Biochemist: Which surface of the target does this antibody Fv cover?

Structural biologist: A patch of strands, loops and helix ends that includes the N-terminus of a DUF2493 domain-containing protein from Clostridiales Family XVII. Incertae Sedis. All structures and binding effects here are computed, not measured.

Biochemist: The target sequence is: MWRIIICGSRHWTDPAPIARVIQALPPDTVVITGGAPGADALAHRLALQRGLRTGVFPAAWATEGRRAGPLRNQRMLEAGADAVYAFRCPGASPGTDHMVRIARAAHVPVRVITPDLPEPQGDTPLTAR

The starting binder is: VH: EVQLVESGAEVKKPGSSVKVSCKASGGDFSDQDISWVRQAPGQGLEWMGRILTKFDTARYAQKFQGRVTITADESTSTAYMELSSLRSEDTAVYYCARLDSQRRILGFDYWGQGTTVTVSS VL: QSALTQPASVSGSLGQSVTISCTGTSSDIGNYDYVSWYQQHPGKAPNLMIYDTIRASGVSNRFSGSKSGNTASLTISGLQAEDEADYYCSSSTKNNNYVFGGGTKLTVL

Predicted structure:
Amino acid sequence: MWRIIICGSRHWTDPAPIARVIQALPPDTVVITGGAPGADALAHRLALQRGLRTGVFPAAWATEGRRAGPLRNQRMLEAGADAVYAFRCPGASPGTDHMVRIARAAHVPVRVITPDLPEPQGDTPLTAR
Amino acid sequence: EVQLVESGAEVKKPGSSVKVSCKASGGDFSDQDISWVRQAPGQGLEWMGRILTKFDTARYAQKFQGRVTITADESTSTAYMELSSLRSEDTAVYYCARLDSQRRILGFDYWGQGTTVTVSS
Amino acid sequence: QSALTQPASVSGSLGQSVTISCTGTSSDIGNYDYVSWYQQHPGKAPNLMIYDTIRASGVSNRFSGSKSGNTASLTISGLQAEDEADYYCSSSTKNNNYVFGGGTKLTVL
Repeated sequence: MWRIIICGSRHWTDPAPIARVIQALPPDTVVITGGAPGADALAHRLALQRGLRTGVFPAAWATEGRRAGPLRNQRMLEAGADAVYAFRCPGASPGTDHMVRIARAAHVPVRVITPDLPEPQGDTPLTAR
Repeated sequence: EVQLVESGAEVKKPGSSVKVSCKASGGDFSDQDISWVRQAPGQGLEWMGRILTKFDTARYAQKFQGRVTITADESTSTAYMELSSLRSEDTAVYYCARLDSQRRILGFDYWGQGTTVTVSS
Repeated sequence: QSALTQPASVSGSLGQSVTISCTGTSSDIGNYDYVSWYQQHPGKAPNLMIYDTIRASGVSNRFSGSKSGNTASLTISGLQAEDEADYYCSSSTKNNNYVFGGGTKLTVL
């Protein structure tokens, strides 16, 4: 099975770009996520809807504290990965950026996907969802 | 309609290398899972390796590890298989095949026409 | 050695049915998700016939696939002359590789 990590911003709300990626994956893919809200949760749900296998690596916040996210990302990569998709919103996304950095250092290919929806024409940003 | 067109037949000497191309048309090349399968005269099908074209990430059968390199060029919609240190036992027809063009269930649903490689002194 | 075992040959008369078996080990095949079947006529590339018990597009309903435990089966009913070919099963391994069975020559009598 191909092992594909899908990670991204906790604030990612649009399922369509994630669904397009998941629909293009080979059927013998296991989708690996970190169990976070946003991109992780969407990817997990969409992978299950397509009938793909999934692996979830939750962060152990209660026992590992502030290091839980980075340690979880390291465990995900050490379990084996053929590629990483990172769905990254603008602004700070330290968990996503950490995964991208360690994957590249391990010579695992990475695709970073940003929102490509048009900017709204008003003064109110589309950030609340 | 998906088509896979392979490069022409080759005659090679032992110890040399061969690089077979597989040009895909129809469908999106960046989303494909392409395998290389060979068949020696009078023998069965033998899977050599696969590539996930979007990432240029390949996996190889253990038998070919270290001798085979599988690559993809998205700009020309072409996959390549290079086999080095050729021996007479490498004389075969080499197929490229696309895994699961429908993205539903595993199966090689499109095949190239095959490339005959003859290794002789 | 192939991890998938097929009989070397099977035969049947016109209009009869034949079944071709494909048996793997539990470590490689018994927990795999999919088995696929291919027909190959002499001098031609293989054609996908069955994937995970489902007929590929355009394949006659005379072809059916089934599986039980470590064994997949291809059944061809109403044998016709053009069914005379080599038949291969294939599946994935634990290491995300593929394997073909050794092939079965079907002779139509």

Structural biologist: Binder residues take H: or L: for the heavy or light chain, and unprefixed residues are the target's. Numbering is sequential along each chain. Each candidate is compared with the baseline, the best design so far.

Biochemist: H:Phe55 rests against Ala83, Tyr85, Pro109 and Arg111. By your best estimate, does H:Phe55→Met strengthen, weaken or preserve binding?

Structural biologist: Weakens it greatly, by this estimate. No reliable bound arrangement emerges. A flexible methionine probably cannot replace a broad, rigid ring on this largely nonpolar patch.

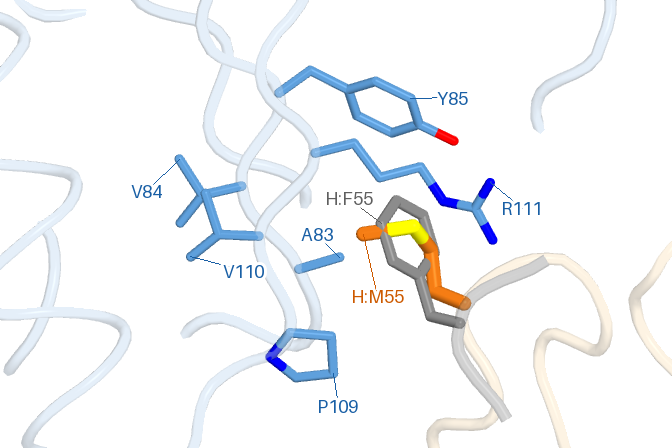
H:Phe55→Met, with the old side chain gray, the new one orange, and target residues including Ala83, Tyr85, Pro109 and Arg111 blue. Only one of the repeated predictions is pictured each time, with dashes for its possible hydrogen bonds; a bond that most other predictions lack is treated as absent in the text.

Biochemist: H:Asp33 and H:Leu52 both touch Trp2 and Pro26, and the aspartate hydrogen-bonds to Trp2. Would H:Asp33→Val/H:Leu52→Ala/H:Phe55→Val, which also replaces that ring, tighten or loosen the grip?

Structural biologist: Loosen it sharply, the prediction says. The binder's placement becomes uncertain. Lost nonpolar bulk and a lost hydrogen bond are plausible causes, but their effects can't be separated.

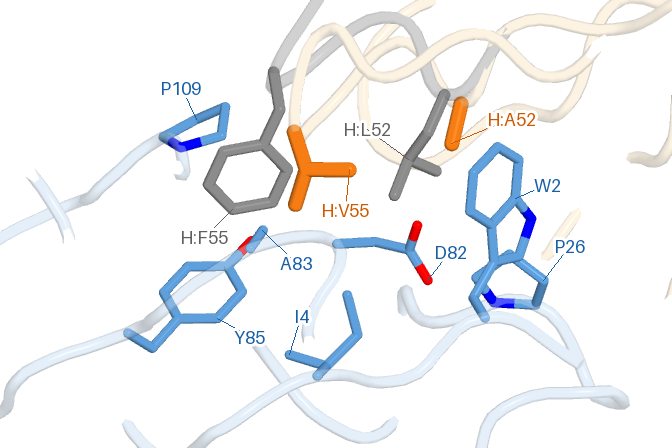
H:Phe55→Val and H:Leu52→Ala, overlaid on the earlier pose near Trp2, Pro26 and Tyr85.

Biochemist: H:Thr53 has no steady contact, and H:Arg104 only grazes the target's Arg50. H:Lys54 hydrogen-bonds to Tyr85 and lies against the similarly charged Arg111, with a backbone hydrogen bond there. Does H:Thr53→Val/H:Lys54→Ile/H:Arg104→Asp disrupt association?

Structural biologist: No, predicted association is strongly promoted, and this becomes the baseline. H:Asp104 forms a salt bridge with Arg50. H:Ile54 keeps the packing and backbone bond with Arg111, while H:Val53 has no lasting partner. H:Phe55 also gains Val84, and H:Ser101 gains a backbone hydrogen bond to Arg50. Removing positive charges near two target arginines probably helps, though no single mutation can be credited.

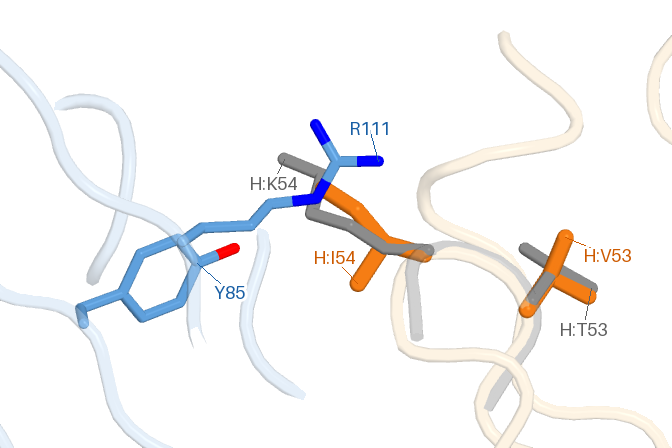
H:Lys54→Ile and H:Thr53→Val, shown with Tyr85 and Arg111.

Biochemist: H:Asp33 still bonds to Trp2 and touches it and Pro26, but sits near another negative charge, Asp28. Is complex formation favoured or disfavoured by H:Asp33→Glu?

Structural biologist: Heavily disfavoured in the prediction, with no dependable docking. The charge is unchanged, so I suspect the extra methylene pushes the carboxylate out of position.

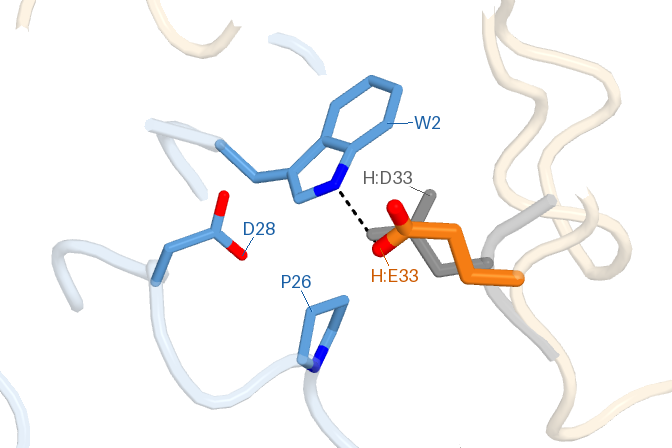
H:Asp33→Glu beside Trp2, Pro26 and Asp28.

Biochemist: H:Phe55 now covers Ala83, Val84, Tyr85, Pro109 and Arg111. Assuming H:Phe55→Gly were built, would it beat the baseline at binding?

Structural biologist: Probably not; it is predicted to fall far short. No convincing complex appears. Glycine removes the whole side chain, likely leaving the patch uncovered and the loop more mobile.

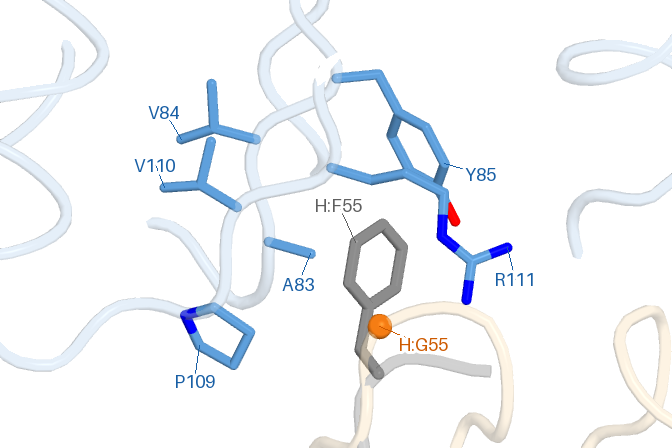
H:Phe55→Gly with Ala83, Val84, Tyr85, Pro109 and Arg111.

Biochemist: Flanking that ring, H:Ile54 contacts Arg111 and H:Thr57 leans on Trp2. What is your estimate for binding with H:Ile54→Thr/H:Phe55→Gln/H:Thr57→Leu?

Structural biologist: Much weaker, by this estimate, and the new contacts can't be assigned. A polar amide replacing the ring could be enough, judging by the single mutations there, but the other changes may contribute.

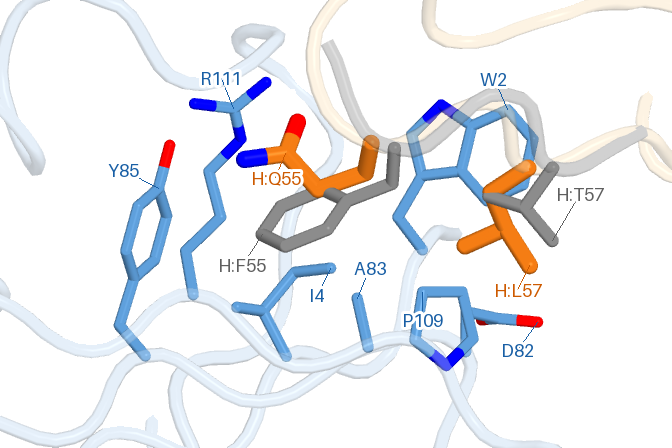
H:Phe55→Gln and H:Thr57→Leu, overlaid on the earlier pose near Trp2, Tyr85 and Pro109.

Biochemist: H:Arg50 lies against Trp2, the hydrogen-bond partner of H:Asp33, and forms a salt bridge with Asp28. L:Tyr98 hydrogen-bonds to Asp28. Would H:Asp33→Leu/H:Arg50→Lys/L:Tyr98→Phe tighten or loosen the grip?

Structural biologist: Loosen it considerably, as modelled. The candidate finds no clear seat. Leucine and phenylalanine cannot make those side-chain hydrogen bonds, and lysine lacks arginine's flat guanidinium group, so the polar network probably unravels.

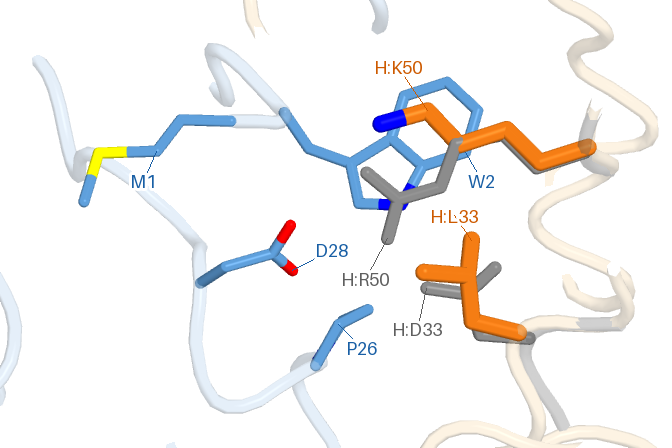
H:Asp33→Leu and H:Arg50→Lys, overlaid on the earlier pose near Trp2, Pro26 and Asp28.

Biochemist: H:Ile54 and H:Ser101 make backbone hydrogen bonds with Arg111 and Arg50, respectively. L:Asn96 touches Met1 and bonds to the backbone of Met1 and Trp2. Does H:Ile54→Leu/H:Ser101→Tyr/L:Asn96→His disrupt association?

Structural biologist: Yes, predicted association is severely disrupted. Without a trustworthy structure, I can only suggest that tyrosine crowds the interface or that histidine fits the N-terminal backbone poorly.

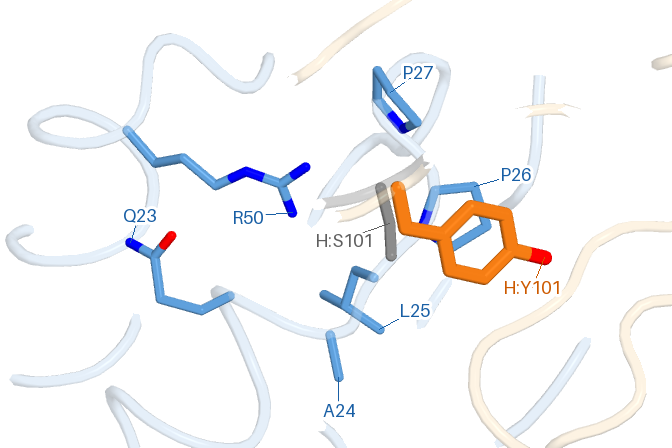
H:Ser101→Tyr with Gln23, Ala24, Pro27 and Arg50.

Biochemist: H:Asp31 touches Ala24, H:Leu99 touches Pro27, and H:Arg59 rests on Trp2 while forming a salt bridge with Asp82. Is complex formation favoured or disfavoured by H:Asp31→Leu/H:Arg59→Leu/H:Leu99→Phe?

Structural biologist: Strongly disfavoured, as computed, with no well-defined binding mode. Losing the Asp82 salt bridge is one likely cost, and extra bulk at Pro27 may be another.

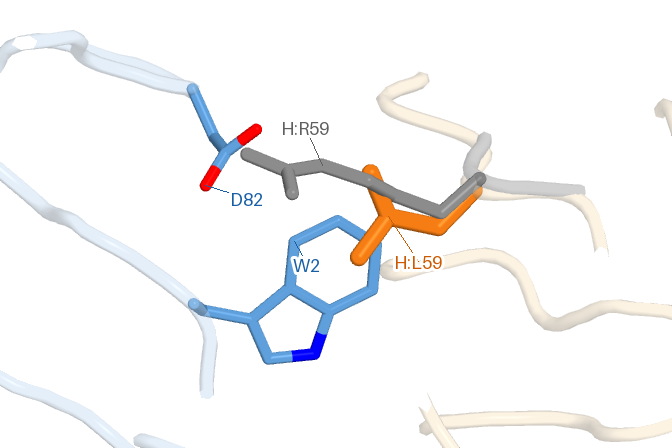
H:Arg59→Leu, overlaid on the earlier pose beside Trp2 and Asp82.

Biochemist: L:Tyr32 only brushes Arg53. If L:Tyr32→Leu were built, would it beat the baseline at binding?

Structural biologist: Most likely, yes. Predicted binding improves, and the mutation joins the baseline. The leucine makes no steady target contact, so its contacts don't explain the gain. An indirect effect on its loop is possible.

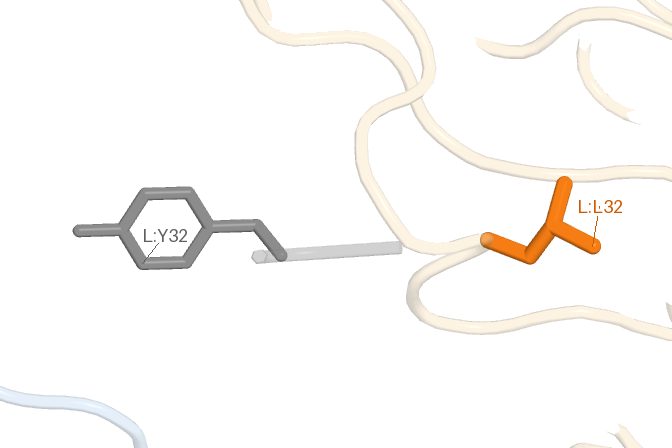
L:Tyr32→Leu, with the previous binder overlaid on the new pose.

Biochemist: In this baseline, H:Asp33 bonds to Trp2, touches Pro26 and remains near Asp28. Do you estimate that H:Asp33→Glu strengthens, weakens or preserves binding here?

Structural biologist: Weakens it greatly again, by this estimate, and leaves the placement unresolved. The same result in two backgrounds suggests that side-chain length matters here.

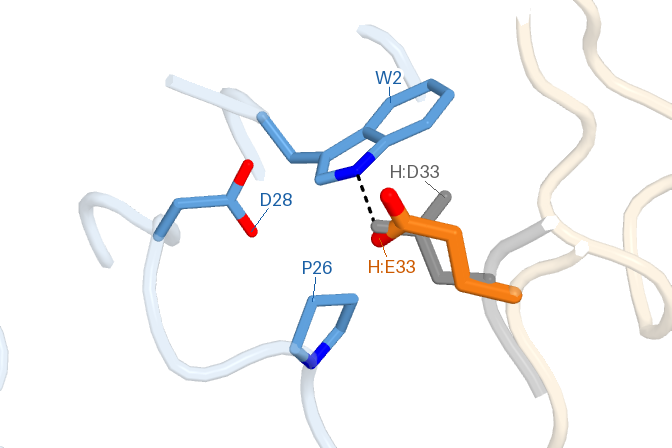
H:Asp33→Glu with Trp2, Pro26 and Asp28.

Biochemist: H:Ile54 now simply rests against Arg111. Would H:Ile54→Gln tighten or loosen the grip?

Structural biologist: Loosen it markedly, in the prediction. Yet glutamine gains a hydrogen bond to Tyr85 and a backbone one to Arg111. It loses the packing against Arg111, and the new bonds may not repay the cost of stripping water from an amide. Merely avoiding lysine's positive charge seems insufficient.

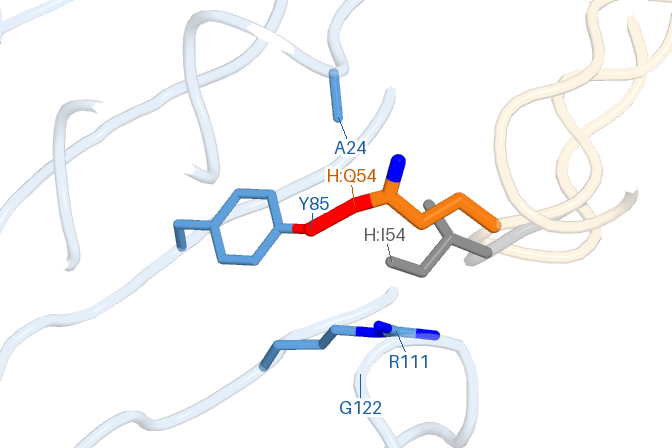
H:Ile54→Gln with Ala24, Tyr85 and Arg111.

Biochemist: L:Tyr34 lies against Met1, Asp28 and Arg53, and hydrogen-bonds to that arginine. Does L:Tyr34→Lys disrupt association?

Structural biologist: Yes, modelled association is badly disrupted. Lysine holds no steady contact, even with the acidic Asp28. The ring's broad surface is probably missed, and Arg53 may repel the new charge.

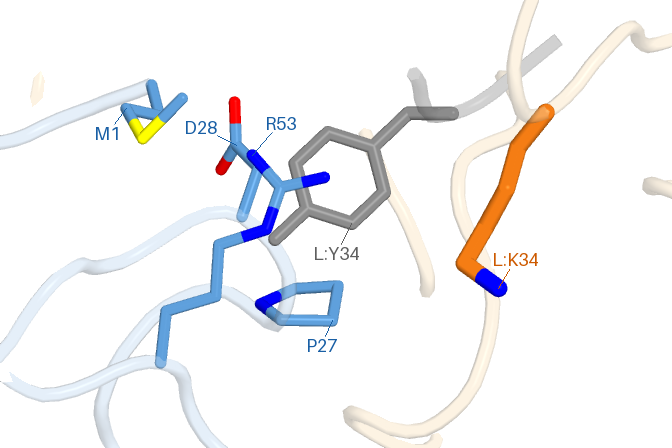
L:Tyr34→Lys with Met1, Pro27, Asp28 and Arg53.

Biochemist: H:Phe55 covers its patch around Tyr85, H:Ile105 skims Pro27, and L:Tyr98 bonds to Asp28. Is complex formation favoured or disfavoured by H:Phe55→Trp/H:Ile105→Val/L:Tyr98→Gly?

Structural biologist: Disfavoured by a wide predicted margin, with no credible bound structure. Tryptophan may be too large, but glycine also removes a bond to Asp28, so the bigger ring can't be judged alone.

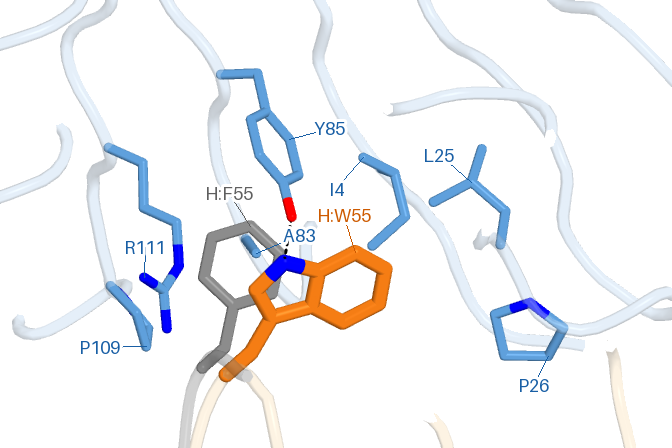
H:Phe55→Trp with Ile4, Ala83, Tyr85, Pro109 and Arg111.

Biochemist: Which design comes out best overall?

Structural biologist: The one carrying H:Thr53→Val/H:Lys54→Ile/H:Arg104→Asp/L:Tyr32→Leu, which is predicted to bind far better than the start and has a confidently modelled interface.

Its sequence is: VH: EVQLVESGAEVKKPGSSVKVSCKASGGDFSDQDISWVRQAPGQGLEWMGRILVIFDTARYAQKFQGRVTITADESTSTAYMELSSLRSEDTAVYYCARLDSQRDILGFDYWGQGTTVTVSS VL: QSALTQPASVSGSLGQSVTISCTGTSSDIGNLDYVSWYQQHPGKAPNLMIYDTIRASGVSNRFSGSKSGNTASLTISGLQAEDEADYYCSSSTKNNNYVFGGGTKLTVL

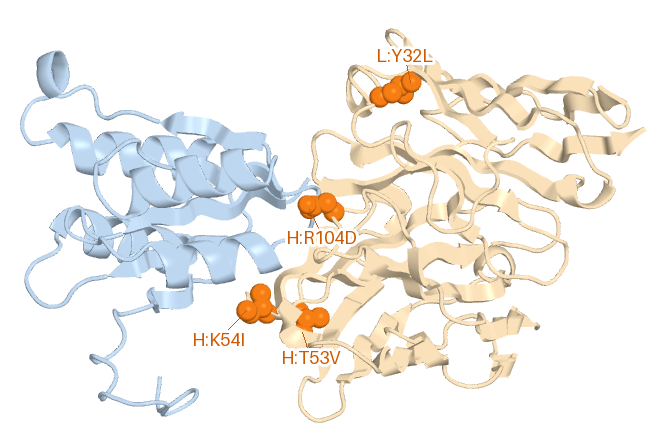
The final complex, with the target pale blue, the binder pale orange and side chains that differ from the start as orange spheres.

Biochemist: So what does this target want from a binder?

Structural biologist: The predictions favour phenylalanine at H:55 on the patch around Tyr85 and Pro109, a short aspartate at H:33 bonding to Trp2, nonpolar isoleucine at H:54 against Arg111, and tyrosine at L:34 across Met1, Asp28 and Arg53. Single mutations support each of these, as well as leucine at L:32, whose benefit is unexplained.

With less certainty, because these positions change only in groups, they favour complementary charges: aspartate at H:104 for Arg50, and arginines at H:50 and H:59 for Asp28 and Asp82. The same caution applies to keeping H:Leu52 on Trp2 and Pro26, and the hydrogen bonds from L:Asn96 and L:Tyr98.

They argue against removing the rings at H:55 and L:34, lengthening the acid at H:33, placing positive charges beside the target's arginines, and trading packing at H:54 for extra hydrogen bonds.